# Fitting a nanobody to the surface of TusC

This site on TusC, a sulfurtransferase complex subunit from Pseudoalteromonas, posed a problem of mixed chemistry. Acidic side chains and exposed backbone shared the surface with isoleucines and lysines. A binder had to cover the hydrophobic parts while offering partners to the polar groups it took out of water.

Target sequence: MKNILVIQTYSPFDGVKCREALDTALIFAAIDQNVSILFKDDAVFCLHPEQNPALANLKDYFKTLKMLELYDIENIYACKQSLQSRGINISNLHLDCIIVDNAQIKKILLTQDHLVNM

Starting nanobody: EVQLVESGGRLVRTGGSLRLSCAASGLTGRIIRMSWFRQAPGKEREVVAAIVVRDDIIWHADFVKGRFTISRDNAKNTVYLQMNSLKPEDTAVYYCARRARESGRRVTHWGQGTQVTVSS

Predicted starting complex, target first:
Amino acid sequence: MKNILVIQTYSPFDGVKCREALDTALIFAAIDQNVSILFKDDAVFCLHPEQNPALANLKDYFKTLKMLELYDIENIYACKQSLQSRGINISNLHLDCIIVDNAQIKKILLTQDHLVNM
Amino acid sequence: EVQLVESGGRLVRTGGSLRLSCAASGLTGRIIRMSWFRQAPGKEREVVAAIVVRDDIIWHADFVKGRFTISRDNAKNTVYLQMNSLKPEDTAVYYCARRARESGRRVTHWGQGTQVTVSS
């Protein structure tokens, strides 16, 4: 059983790539791997869909992400610097994400067997 | 049945220290993280600190950074919160929470809470 981190950096406005990251996490979970997701850079917008009308079209994505949190995803991390630089208020996030700084991200990366950049 | 029992809450003076314990029993599934939350009267429950077991991440909320330290003893299935430099605004009921993967689902169990009161 391997520790896998899926790193998502793409904006939710590129809806295909947001979904591809979820599908990748599902595939690894289906083969009994320990999968976590890190939202970094523009992907942090995926965590806060209600502040932007264009993001409202991602409601099904958000529902799927919450279901993954229940069933197959170990941890959901969000980059603190990425949230702060984009003005996203941590208290308004829709998921119980673990907000991590750059030093903690380095530590997380070192504990993984595989990194999957999306 | 998973049960979490917090202990160690009491009245202390401002500037004082206190150590909370959370003993876990009836453990099932695979642990993901352990957390401390607090709830002051008339306020919503807020996360204070967490240990993310898989990735060895120790996390503290900014409002307690430098004053509180979460730790655990795996042999005793016990999680601790060392609380230093206590302030009246730290007065709250403190709850332990355990998130684990049980029967293909992630489940969170809560303790009953322990009262911490910080006097002037």

All structures and outcomes here came from computation, and no affinity was measured. Residues are numbered sequentially along each chain, without an antibody numbering scheme. Each trial made substitutions in the reference, meaning the best nanobody so far, and was compared with it.

1. M34D/A50D/D55E came out ahead in the prediction and became the reference. In CDR2, D55 had hydrogen-bonded to target Y77, T111 and Q112. The longer E55 gave up Y77, kept the other bonds and lay against I108 and T111. Binder D34 found no steady partner, D50 only grazed target I98, and binder R54 moved its hydrogen bonding to target N3. No single substitution could be given the credit.

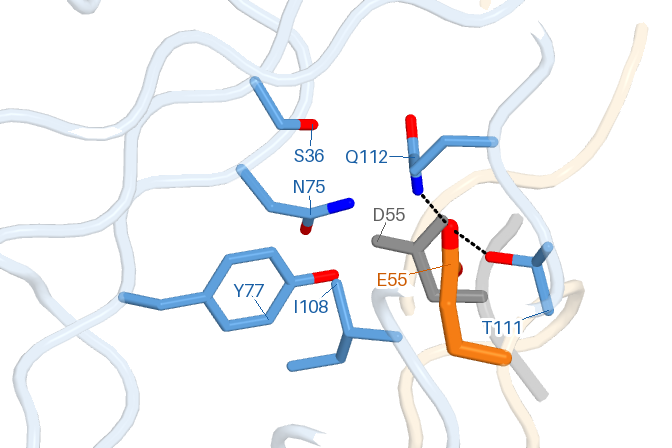
D55E near target Y77, I108, T111 and Q112, with the old side chain gray, the new one orange and target residues blue. Each close-up shows one of several predicted models, with close polar atoms joined by dashes; the discussion ignores those that don't recur across predictions.

2. R33N came out far behind in the prediction. R33, in CDR1, had donated a hydrogen bond to target N75, and the variant could not be placed reliably on the target. Asparagine can also form hydrogen bonds, so the arginine's reach or positive charge probably mattered.

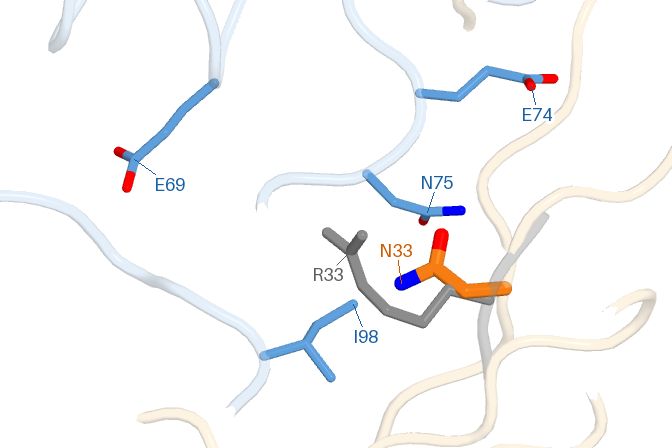
R33N with target E69, E74, N75 and I98.

3. I32L fell behind the reference in the prediction. Both isomers rested against target E74, but binder R33 lost its bond to target N75 and binder E55 its bond to target T111. New contacts appeared with target I98 and D96. Moving the side chain's branch point may have nudged the neighboring loops.

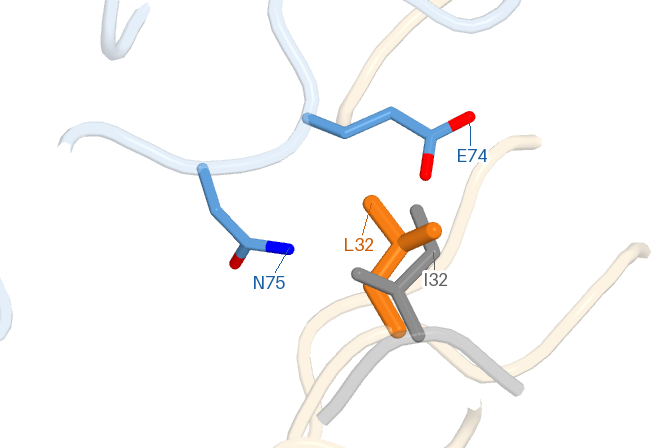
I32L beside target E74 and N75.

4. With R54G, the design came out far behind in the prediction. R54 had hydrogen-bonded to target N3 and formed a salt bridge with E74, and the variant had no dependable binding pose. Glycine offers no side chain for either partner and may also have loosened CDR2.

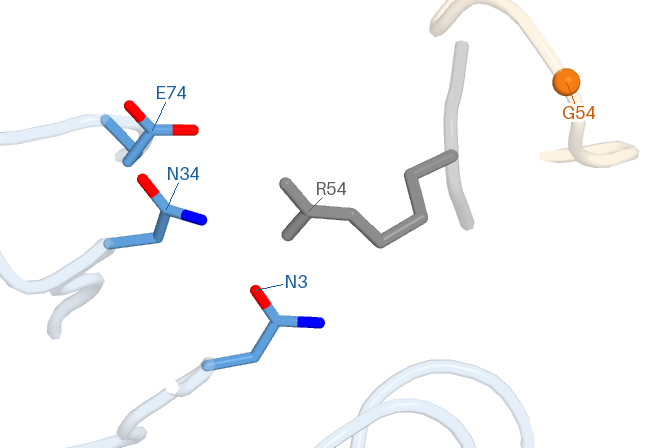
R54G laid onto the reference pose, with target N3, N34 and E74.

5. E55D/I58T/A100V finished far behind in the prediction. Binder E55 had contacted target I108, T111 and Q112, binder I58 had bonded through its backbone to target Q104, and binder A100 had made no lasting contact. The modelled complex became uncertain, and the effects of the substitutions could not be separated.

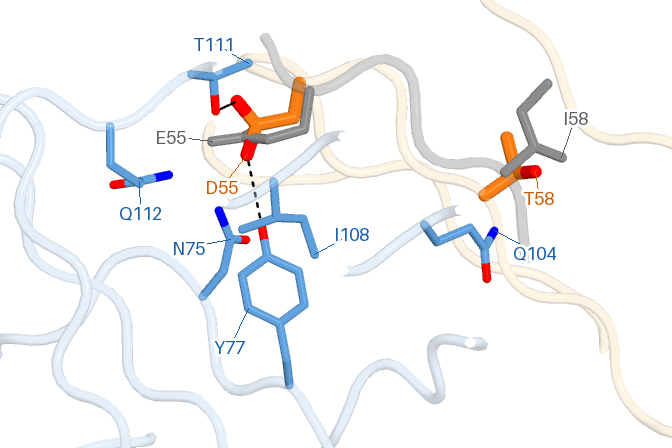
E55D and I58T with target Y77, Q104, I108, T111 and Q112.

6. The prediction put E55N far behind. Glutamate had lain against target I108 and T111 and hydrogen-bonded to T111 and Q112, whereas N55 made only a backbone hydrogen bond to target K107. The nanobody shifted, and binder R101 lost its salt bridge to target D32, although binder R99 gained one to target D96. A shorter, neutral side chain seemed less able to hold this helix end.

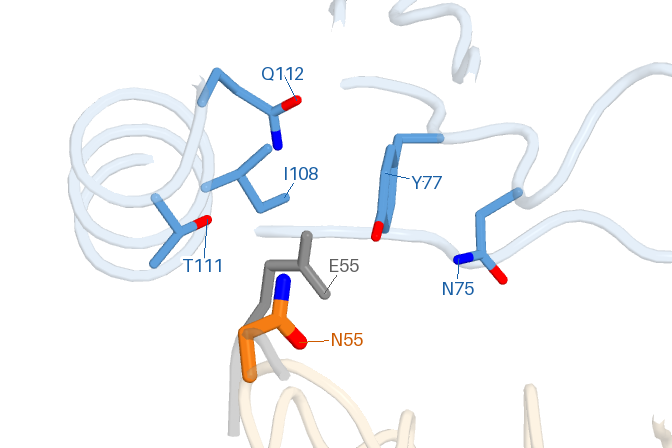
E55N among target Y77, I108, T111 and Q112.

7. W59M came out ahead in the prediction and was carried forward. Tryptophan had pressed against target I98 and I99, which methionine only brushed. Elsewhere, binder R33 settled on target I98, binder D62 paired with target K80, and binder R99 reached the backbone of target E74, while binder E55 lost its hydrogen bonds. The slimmer, flexible side chain may have let the rest of the interface seat better.

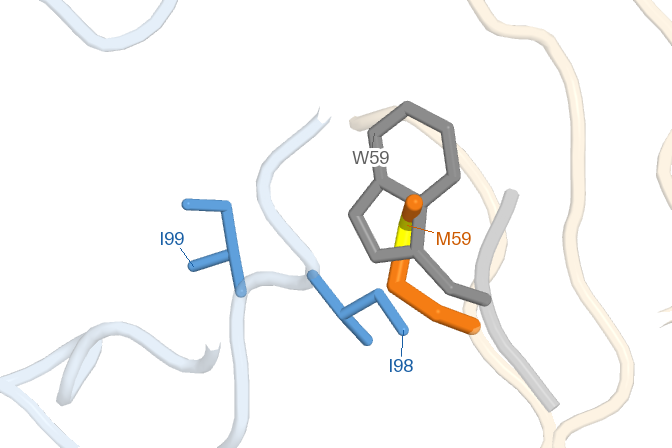
W59M beside target I98 and I99.

8. R30Q/V52S/R54V landed far behind in the prediction. Binder R30 and R54 had both formed salt bridges with target E74, and binder V52 had covered target I98. No trustworthy pose emerged. Losing charge pairing and hydrophobic contact together was a plausible cause, though each substitution's share remained unknown.

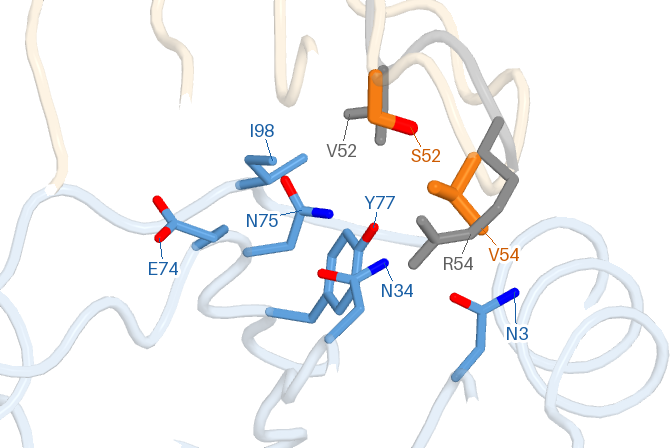
R54V and V52S with target N3, N34, E74 and I98.

9. V52I came out far behind in the prediction. Isoleucine still touched target I98, as valine had, but binder R33 lost its bond to target N75, and binder I57 and I58 lost contacts with target K107 and Q104, respectively. Binder R106 gained bonds to the target backbone. The space at position 52 was perhaps too tight for an extra carbon.

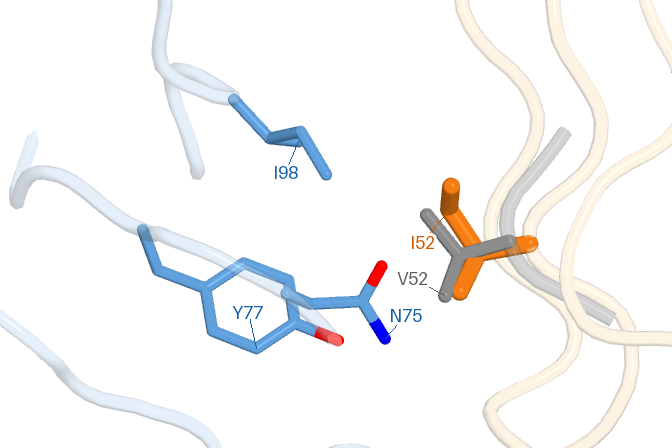
V52I with target N75, Y77 and I98.

10. R33E left the design far behind in the prediction. In this reference, R33 hydrogen-bonded to target N75, formed a salt bridge with D96 and leaned on I98. The variant had no convincing placement. Glutamate would face D96 with a like charge, and together with R33N this suggested a need for a long, positive side chain.

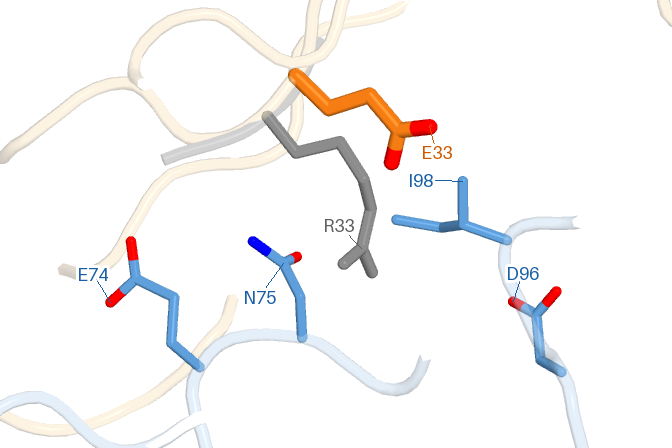
R33E near target E74, N75, D96 and I98.

11. R106W trailed far behind in the prediction. In CDR3, R106 had formed a salt bridge with target E74 and hydrogen bonds with N34 and the Y71 backbone. Tryptophan spread over target N34 and Y71 through E74 and bonded to the backbone of D72 and I73, but could not pair charges. Binder D56 and I57 also lost contacts with target K107. Broader coverage apparently did not replace a positive charge on this acidic stretch.

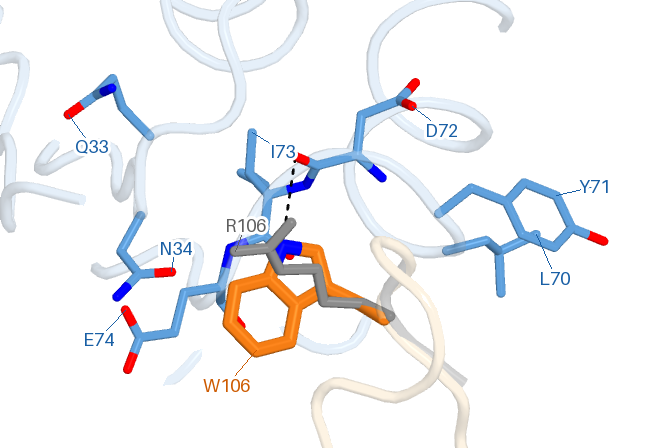
R106W with target N34, Y71, D72, I73 and E74.

12. D50A came out ahead in the prediction and entered the reference, restoring the starting residue. Either side chain made only glancing contact with target I98. However, binder F37 now met target D96, binder R33 bonded to the backbone of target E74, and binder E55 regained its bond to target Q112. Alanine may have spared the cost of holding a charge beside a hydrophobic residue, which suggested that trial 1 had improved despite A50D.

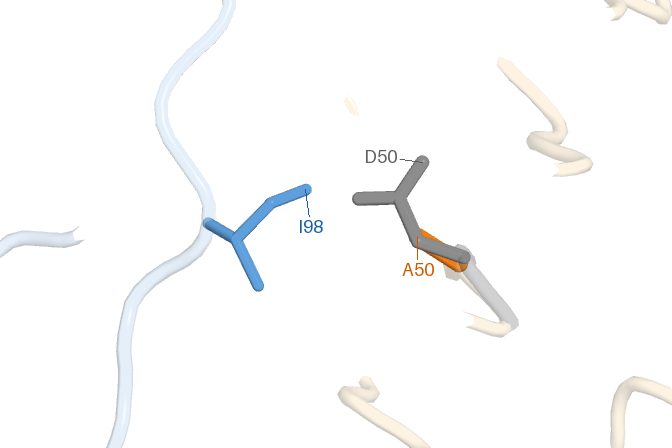
D50A beside target I98.

13. I57V came out about level in the prediction, so the reference kept I57. Isoleucine had lain across target Q104, K107 and I108, and valine retained Q104 and I108. Contact with K107 from this position therefore seemed dispensable.

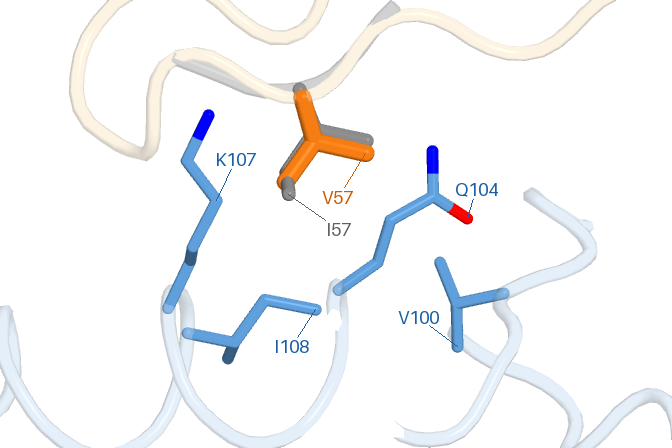
I57V with target V100, Q104, K107 and I108.

14. The prediction placed I57W/M59F/R106Y far behind. Binder I57 had rested on the target helix around Q104, binder M59 now sat on target I98 and I99, and binder R106 paired with target D32 and E74. The variant could not be positioned with confidence. Aromatic bulk, lost charge or both could have been responsible.

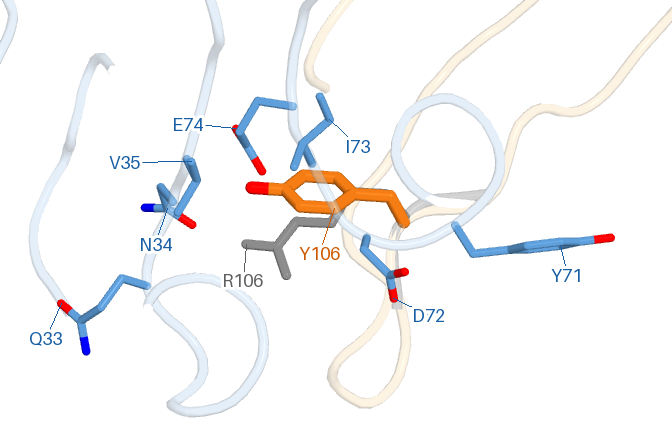
R106Y laid onto the reference pose, with target N34, Y71, D72, I73 and E74.

15. R99S came out behind in the prediction. R99 had hydrogen-bonded to the backbone of target E69, L70, I73 and E74, while serine made no stable contact. Binder R101 traded target D32 for E74, binder R106 gained backbone bonds, and binder R33 lost its salt bridge to target D96. Serine was probably too short to reach the carbonyls that arginine had gathered.

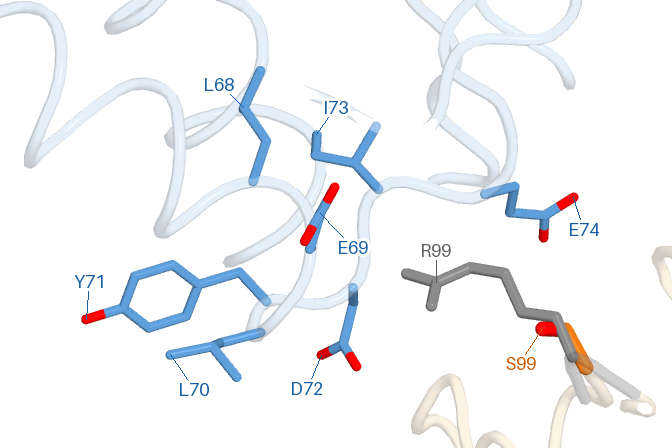
R99S near target E69, L70, I73 and E74.

16. R33E/I57V/R106Y ended up far behind in the prediction. It removed the arginines that had paired with target D96, D32 and E74, and no reliable complex was modelled. R33E alone had been very costly and I57V alone about neutral, so the charge reversal could have been sufficient. The part played by R106Y was not isolated.

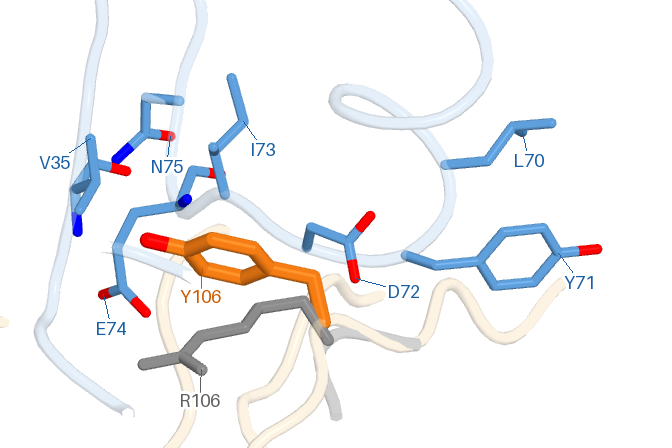
R106Y laid onto the reference pose, with target V35 and L70 through N75.

The best design overall was the reference from trial 12, which differed from the start by M34D/D55E/W59M. It came out far ahead of the start in the prediction, with a confidently modelled interface.

Final nanobody: EVQLVESGGRLVRTGGSLRLSCAASGLTGRIIRDSWFRQAPGKEREVVAAIVVREDIIMHADFVKGRFTISRDNAKNTVYLQMNSLKPEDTAVYYCARRARESGRRVTHWGQGTQVTVSS

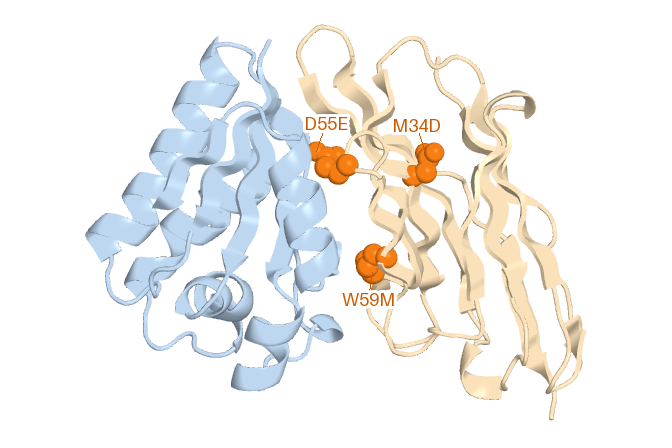
The final complex, with the target pale blue, the binder pale orange and side chains that differ from the start as orange spheres.

Against the target's acidic face, the predictions favored long, positive side chains. Binder R30, R54 and R106 converged on target E74, binder R101 and R106 paired with target D32, binder R33 engaged target N75 and D96, and binder R99 held exposed backbone. Single substitutions supported arginine at 33, 54, 99 and 106, whereas R30 and R101 were never tested alone.

Around target I98 and I99, the predictions favored modest hydrophobic residues in the binder: alanine at 50, valine at 52 and methionine at 59. Along the target helix from Q104 to T111, they favored glutamate at binder position 55 and accepted isoleucine or valine at 57. Binder position 32 did better with isoleucine than leucine, and the value of binder D34 remained unresolved.

The changes to avoid, by these predictions, were removing or reversing the key arginine charges, placing asparagine at 55, putting an acid at 50 and enlarging the valine at 52.